An Antibody Fv Against Cytochrome c Oxidase Assembly Factor 6

An aspartate stood out on one helix of the target, cytochrome c oxidase assembly factor 6 from Lipomyces: set among serines, it formed a salt bridge with the starting antibody. Every structure here was modelled, and every verdict on binding came from a computed interface score rather than an experiment.

Target sequence: MAKLHSSEREDTQVVTRSEREKCWIARDKYFACLDKNRIMSVANQDSSMCANERSDVDSLCRQSWVDYFIQRRERNLQIDAMKRFRTQQAYDELEARESASREELRNKFVKR

Starting Fv: VH: EVQLQQSGPVLVKPGASVKISCKASGYDFTDNAMHWVRQSNGKSLEWIGRIHPFYDTASYKHNFKDKASLTVDKSSSTAYMELHSLTSEDSAVYYCARGDFDYWGQGTTLTVSS VL: QAVVTQESALTTSPGETVTLTCRSSTGAVTTSNFANWVQEKPDHLFTGLIAGTSNRLPGVPARFSGSLIGDKAALTITGAQTEDEAIYFCALAYRGLWVFGGGTKLTVL

Modelled complex:
Amino acid sequence: MAKLHSSEREDTQVVTRSEREKCWIARDKYFACLDKNRIMSVANQDSSMCANERSDVDSLCRQSWVDYFIQRRERNLQIDAMKRFRTQQAYDELEARESASREELRNKFVKR
Amino acid sequence: EVQLQQSGPVLVKPGASVKISCKASGYDFTDNAMHWVRQSNGKSLEWIGRIHPFYDTASYKHNFKDKASLTVDKSSSTAYMELHSLTSEDSAVYYCARGDFDYWGQGTTLTVSS
Amino acid sequence: QAVVTQESALTTSPGETVTLTCRSSTGAVTTSNFANWVQEKPDHLFTGLIAGTSNRLPGVPARFSGSLIGDKAALTITGAQTEDEAIYFCALAYRGLWVFGGGTKLTVL
């Protein structure tokens, strides 16, 4: 059985289905740990949470995949935050419209 | 209570192979990786490698890739390190340590003497 | 190959604050190095203190804290106690491969 060498894995090496599945499982466990600890940006924290899970990802995944997964997660979290902001803004505009029949609203578009 | 119990001291001749065990208790063995580290007389700790029982996958420091082989037995919650082609330079105390280096075994003294 | 460097020895007194440092030969230590701190007491008693730069492990006294200071990882003991006399190792990860420092012998007098 060939030993798996750690994060020095070559990006051009052919990856088996089993190896891809281990990488994806490790990724999902790492991201679940980040979610539990409310980490949005890996690069912008004062502390490195989830070191064990990260070591698994580094060991099981190609380096370029790790960078891509982290970038994609951060982008998706930013998109989700924007959607929630827009939904709250729409709700605030509906409430402002109901109150605007009383001509008291001054900042219906100054939010945030 | 987390405990890591290592096998006893070993005295061997150069060229031999040995297998050191690390029996884990007090936690789910498959939820944590296991590190192997050695401490030579007059030297700092050297990280040898890491194995995760769930993935059954090991990674090694470059200079230990041909020296050490890491395995696990999930049914006995035991990690193993086999050391090959031993020389006097491999004489050290060898430790297993859980994934965050939080709990360590008591150490296994390996003496390689002609 | 990365080299991790620590002070060889430090002396402090009970109640004093002392900071141990951990330097990487490859450049500044960042959160991507997941700095860990381990205490060795007499007769090879190893215990983890800090994982991932600043995360205090369960059961570790609150006087131990980890941080990044300048280009180094740091372990700070606020209000050192006589039982803190030990050797302290740091470990840095480089893309899933670990390197230990040479250890700092802390004497508490």

The prefixes H: and L: mark the binder's heavy and light chains, and unprefixed residues belong to the target. Numbering is sequential along each chain.

At the start, H:Arg50 in CDR-H2 paired with that aspartate, Asp56, while H:Tyr55 lay against Lys22, Ile25, Ala26, Asp56 and Leu60. H:Asp100 in CDR-H3 hydrogen-bonded to Asn52. CDR-L1 and CDR-L2 gathered around Ser48, and CDR-L3 reached Gln63. This design was the first baseline, the running best on which each trial was built and against which it was judged.

In trial 1, H:Arg50→Tyr + L:Leu97→Arg made predicted binding far weaker. The variant could not be placed reliably on the target. L:Leu97 in CDR-L3 had only grazed Ser7 and Glu8, whereas H:Arg50 had held the salt bridge, which neutral tyrosine cannot form. Losing that charge was a plausible cause, though neither change was tested alone.

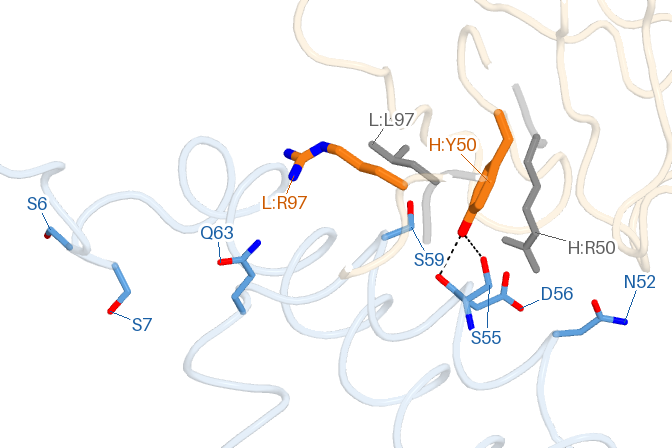
H:Arg50→Tyr + L:Leu97→Arg, with old side chains gray, new ones orange and target residues, including Ser7, Ser55 and Asp56, blue. Only one of the repeated predictions is pictured each time, with dashes for its possible hydrogen bonds; the description keeps to bonds found in a majority of the models.

Trial 2, L:Phe34→Ile, was predicted to stabilize the complex. In CDR-L1, the phenylalanine had rested on Ser48, Ala51 and Arg54; isoleucine traded Ser48 for Ser55. Some packing elsewhere was lost, but new hydrogen bonds joined H:Arg50 to Ser59, L:Thr31 to the Val42 backbone and L:Ser54 to Ser48. The smaller side chain may have let the loops settle better against the helix. This became the baseline.

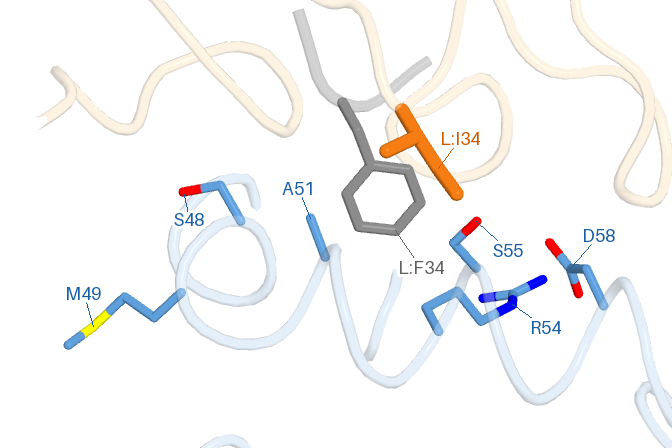
L:Phe34→Ile beside target Ser48, Ala51, Arg54 and Ser55.

In trial 3, H:Ser59→Gln left predicted affinity about the same. The longer CDR-H2 side chain packed against the target's Ser59, which the serine had only brushed. However, hydrogen bonds from H:Thr57 to Lys22 and from H:Asp100 to Asn52 disappeared, perhaps cancelling the gains. The change was not kept.

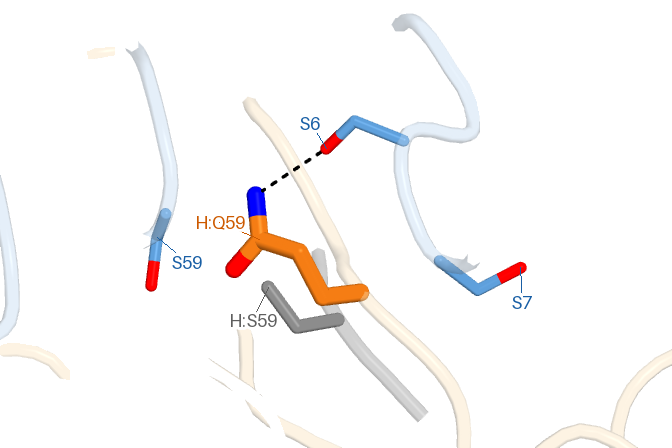
H:Ser59→Gln with target Ser6, Ser7 and Ser59.

Trial 4, H:Tyr55→Glu + L:Ser54→Gln, was far inferior by the score and gave no dependable model of the complex. The tyrosine had covered a largely nonpolar patch of Ile25, Ala26, Leu60 and Lys22, where a carboxylate would probably be costly to bury. The CDR-L2 serine had hydrogen-bonded to Ser48, so either change could have done harm.

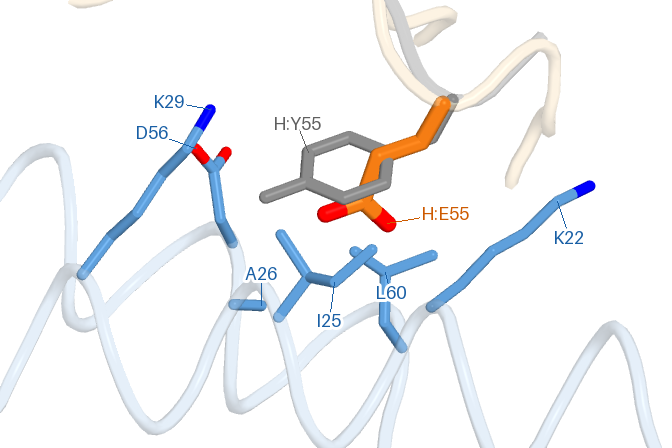
H:Tyr55→Glu laid onto the earlier pose, with target Lys22, Ile25, Ala26 and Leu60.

With H:Thr57→Val + L:Arg95→Gly in trial 5, predicted affinity increased. Valine resembles threonine with a methyl replacing the hydroxyl; in CDR-H2 it stayed on Leu60 and exchanged a hydrogen bond to Lys22 for packing. Lysine's long carbon stem can suit such a neighbour. In CDR-L3, glycine gave up the arginine's packing on Gln63. Neither change could be credited separately, and both entered the baseline.

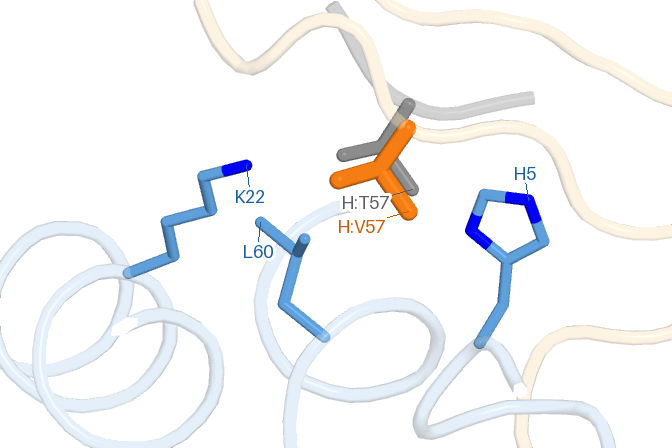
H:Thr57→Val near target His5, Lys22 and Leu60.

Trial 6, L:Ile34→Tyr + L:Asn55→Gln, was predicted to destabilize the complex greatly. The isoleucine had lain against Arg54 and Ser55, and the CDR-L2 asparagine against Ser48, but the variant's placement was too uncertain to read. Restoring a ring at L:34 may have undone the fit gained in trial 2, although the longer glutamine could also have contributed.

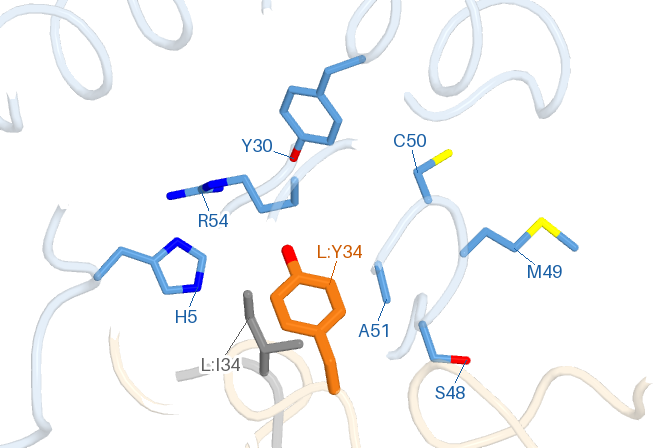
L:Ile34→Tyr with target Ser48, Met49, Ala51 and Arg54.

In trial 7, L:Asn55→His was about level by the score. Histidine leaned on Ser48 as asparagine had, and L:Ile34 regained a contact with Ala51. Another compact polar side chain could apparently do the same job here. The baseline kept its asparagine.

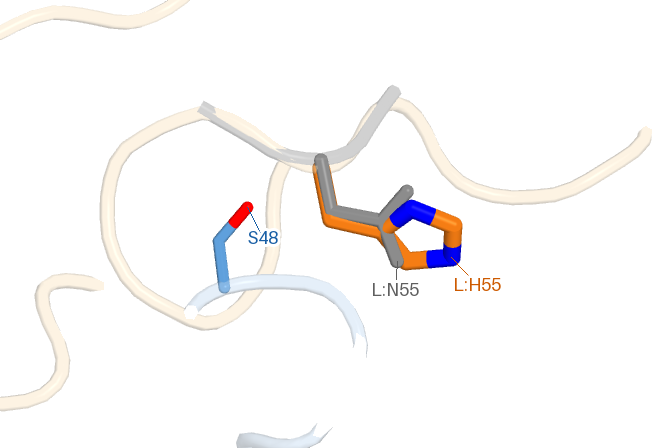
L:Asn55→His next to target Ser48.

In trial 8, H:Val57→Ile + L:Ser54→Arg sharply decreased predicted affinity. Isoleucine retained valine's partners, Lys22 and Leu60. Arginine reached Asp46 but lost the serine's hydrogen bonds to Ser48 and the Gln45 backbone. Nearby, L:Thr31 let go of Val42 and Gln45, and L:Thr53 of Gln45. These clustered losses suggested that the long arginine was the main problem, even beside an opposite charge.

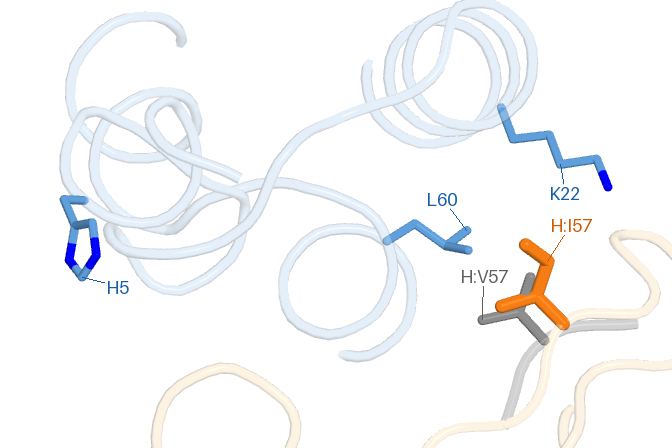
H:Val57→Ile among target His5, Lys22 and Leu60.

Trial 9, H:Ser59→Gly + L:Gly52→Tyr, gave much weaker predicted binding, with no trustworthy arrangement of the partners. Both original residues had made only faint contact, H:Ser59 with Ser59 and L:Gly52, in CDR-L2, with Ser48 and Ala51. Faint contact need not mean spare room, however: a glycine may allow a close approach that a ring would block.

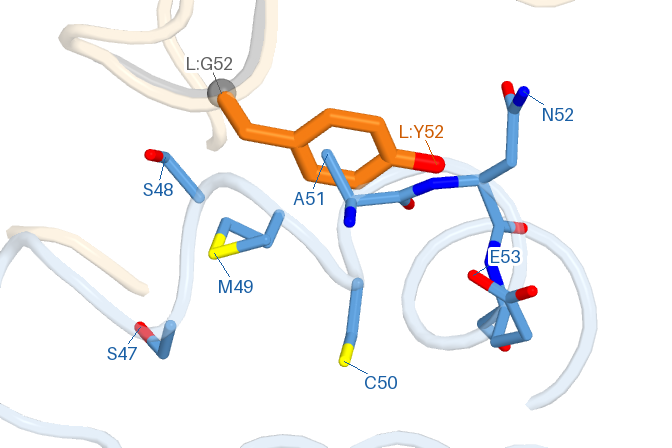
L:Gly52→Tyr laid onto the earlier pose, with target Ser47 through Glu53.

In trial 10, L:Asn55→Gln + L:Gly95→Ile was far inferior by the score. Glutamine met Met49 instead of Ser48, and L:Thr53 lost Gln45, while isoleucine added packing on Arg9 and Gln63. Disturbing CDR-L2 may have outweighed the additions. Both variants carrying L:Gln55 fared badly, but each had a second change.

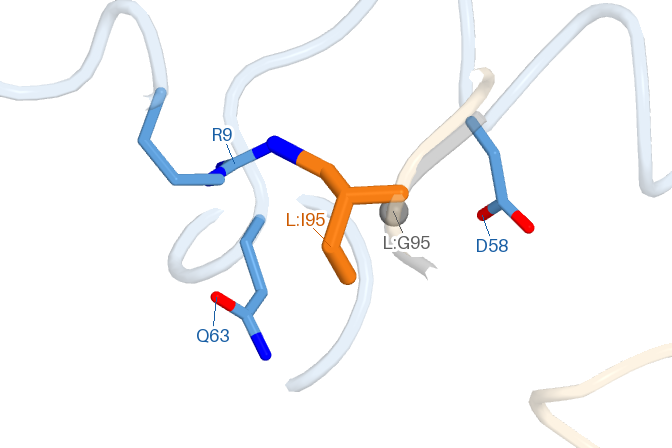
L:Gly95→Ile with target Arg9, Asp58 and Gln63.

Trial 11, L:Gly52→Lys, was predicted to destabilize the complex severely. Where glycine had skimmed Ser48 and Ala51, lysine left the binder without a well-defined position. This change came alone, so it supported the idea from trial 9 that there was little room here, though the charge might also have mattered.

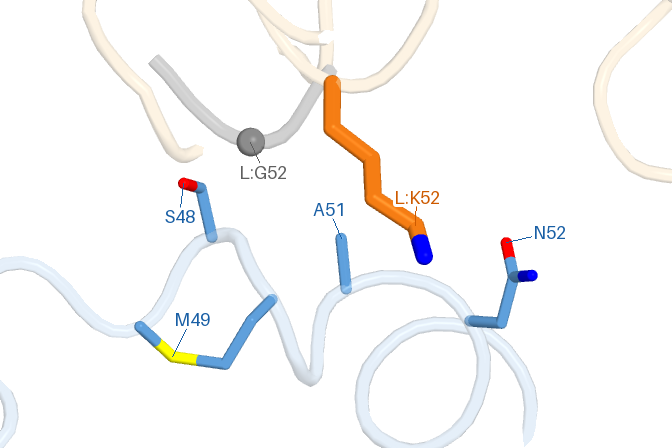
L:Gly52→Lys beside target Ser48, Met49, Ala51 and Asn52.

With H:Ala58→Ile + L:Gly96→Leu in trial 12, predicted affinity decreased steeply, and no reliable complex emerged. The CDR-H2 alanine had lacked a steady target partner, and the CDR-L3 glycine had just grazed Asp58 and Ser59. Those contacts explained little; added bulk may have crowded the helix or distorted either loop.

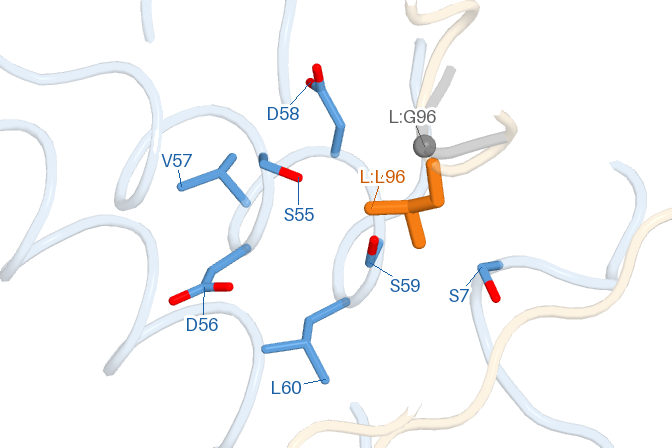
L:Gly96→Leu laid onto the earlier pose, with target Ser55, Asp58 and Ser59.

In trial 13, H:Phe54→Leu made predicted binding much weaker. The CDR-H2 ring had only brushed Ile25 and Lys29, and leucine still brushed Lys29. Yet the binder shifted, parting H:Val57 from Lys22 and L:Thr53 from Gln45. The ring's own contacts seemed too slight to explain this, so it may have supported the shape of its loop.

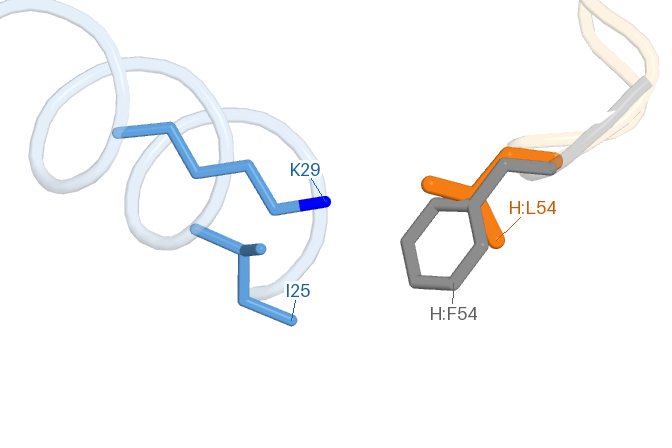
H:Phe54→Leu near target Ile25 and Lys29.

Trial 14, H:Phe54→Tyr + H:Asp100→Leu, was superior by the score. Tyrosine preserved the ring and a light touch on Lys29. In CDR-H3, leucine replaced the hydrogen bond to Asn52 with packing on Ala51 and Asn52, possibly sparing the cost of removing water from a carboxylate. H:Ser59 also took over from H:Arg50 in hydrogen-bonding to Ser59. Both changes joined the baseline, their separate contributions unknown.

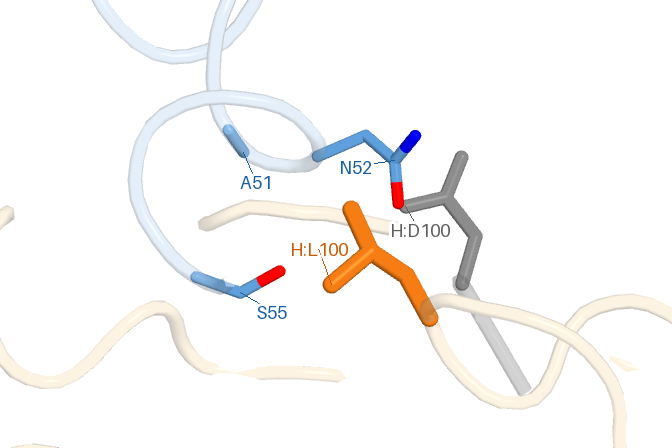
H:Asp100→Leu with target Ala51, Asn52 and Ser55.

In trial 15, H:Ser59→Asn + L:Gly52→Leu greatly decreased predicted affinity. Asparagine lost the hydrogen bond to Ser59. Leucine did pack against Ala51 and Arg54, but the binder moved, gaining hydrogen bonds to Asn52 while losing those to the Ser55 and Val42 backbones, along with the packing of H:Tyr55 on Lys22. Making room for leucine probably displaced the interface.

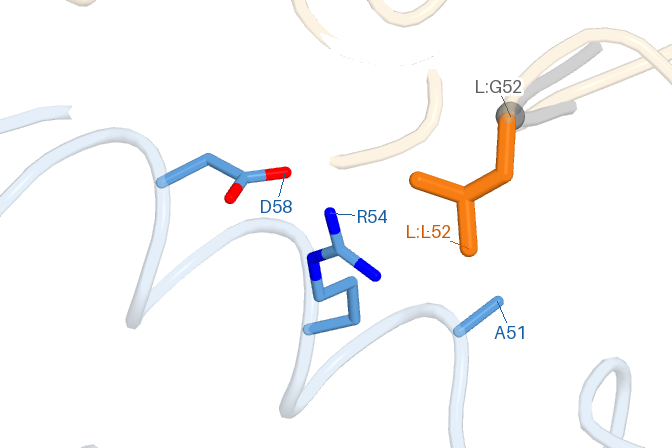
L:Gly52→Leu, with the old binder laid onto the new pose, beside target Ala51, Arg54 and Asp58.

Trial 16, L:Gly52→Val + L:Gly96→Tyr, was predicted to destabilize the complex strongly, and its geometry remained uncertain. The glycines had lightly touched Ser48 and Ala51, and Asp58 and Ser59, respectively. The result fitted a shortage of space, or a need for glycine's backbone freedom, at one or both positions.

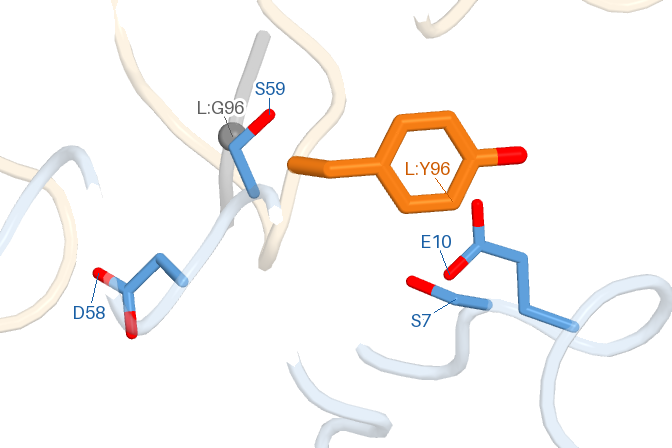
L:Gly96→Tyr with target Ser7, Glu10, Asp58 and Ser59.

In trial 17, H:Ala33→Val + L:Asn55→Thr gave weaker predicted binding. Threonine kept a hydrogen bond to Ser48 but lost asparagine's packing there and its bond to the backbone. In CDR-H1, valine grazed Asp56 where alanine had made no steady contact. The looser hold on Ser48 may have mattered, as may H:Tyr55 leaving Ala26.

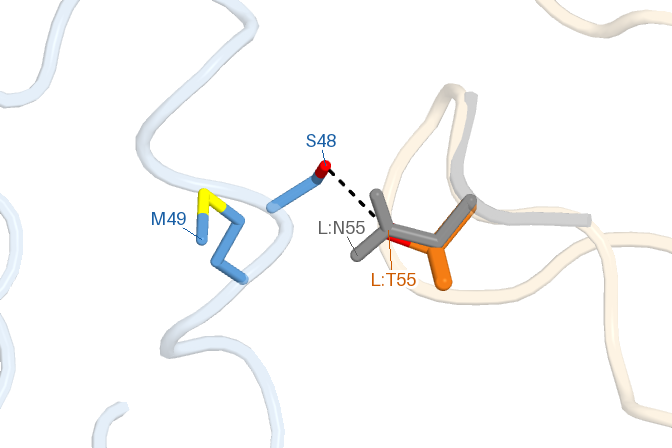
L:Asn55→Thr beside target Ser48 and Met49.

Trial 18, H:Asn32→Gln, left predicted affinity essentially unchanged. Either amide at this CDR-H1 position only just reached Asn52. New contacts from H:Val57 to His5 and from the H:Tyr60 backbone to Glu8 brought no evident benefit, and the baseline stood.

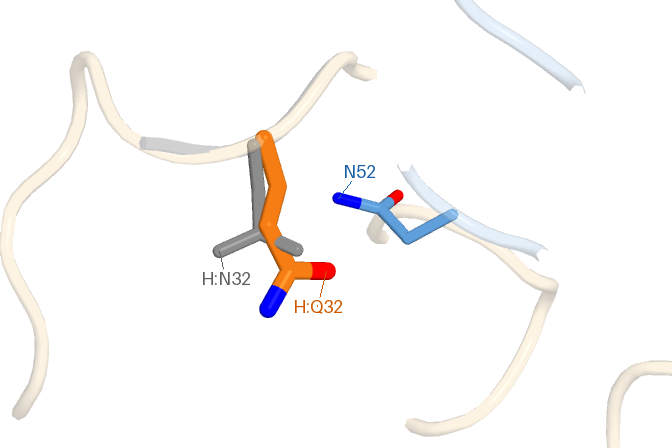
H:Asn32→Gln near target Asn52.

The best design came from trial 14 and carried H:Phe54→Tyr + H:Thr57→Val + H:Asp100→Leu + L:Phe34→Ile + L:Arg95→Gly. It was far superior to the start by the score, and its interface was modelled with confidence.

Final Fv: VH: EVQLQQSGPVLVKPGASVKISCKASGYDFTDNAMHWVRQSNGKSLEWIGRIHPYYDVASYKHNFKDKASLTVDKSSSTAYMELHSLTSEDSAVYYCARGLFDYWGQGTTLTVSS VL: QAVVTQESALTTSPGETVTLTCRSSTGAVTTSNIANWVQEKPDHLFTGLIAGTSNRLPGVPARFSGSLIGDKAALTITGAQTEDEAIYFCALAYGGLWVFGGGTKLTVL

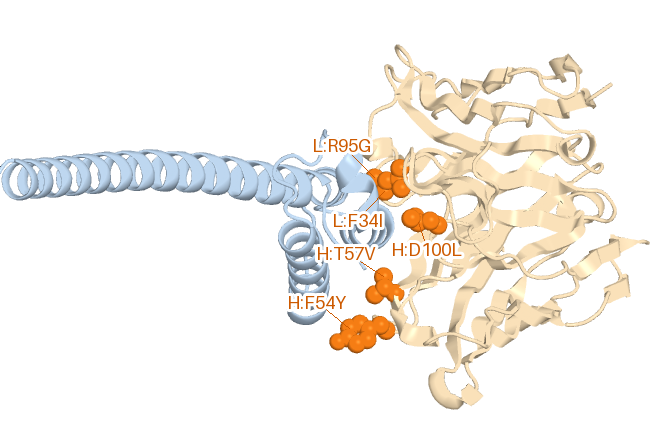
The whole final complex, with the target pale blue, the binder pale orange and side chains that differ from the start as orange spheres.

On the heavy chain, the predictions favored a polar anchor beside nonpolar packing. H:Arg50 supplied a positive charge and H:His52 a hydrogen bond for Asp56, while H:Ser59 bonded to Ser59. Aromatic H:Tyr55 covered Lys22, Ile25, Ala26 and Leu60, with compact H:Val57 alongside, and H:Leu100 lay on Ala51 and Asn52. A ring was preferred at H:54 despite its scant contact. Of the retained changes, only L:Phe34→Ile was tested alone, so the others were supported as pairs.

On the light chain, the predictions favored a branched aliphatic residue at L:34 against Arg54 and Ser55, and small polar residues at L:31, L:53, L:54 and L:55 around Val42, Gln45 and Ser48, with histidine tolerated at L:55. They favored keeping glycine at L:52 and, less certainly, at L:95 and L:96. They argued against removing the partner charge for Asp56, putting a charge on the nonpolar patch, or adding long or bulky side chains where the light chain ran close to the target.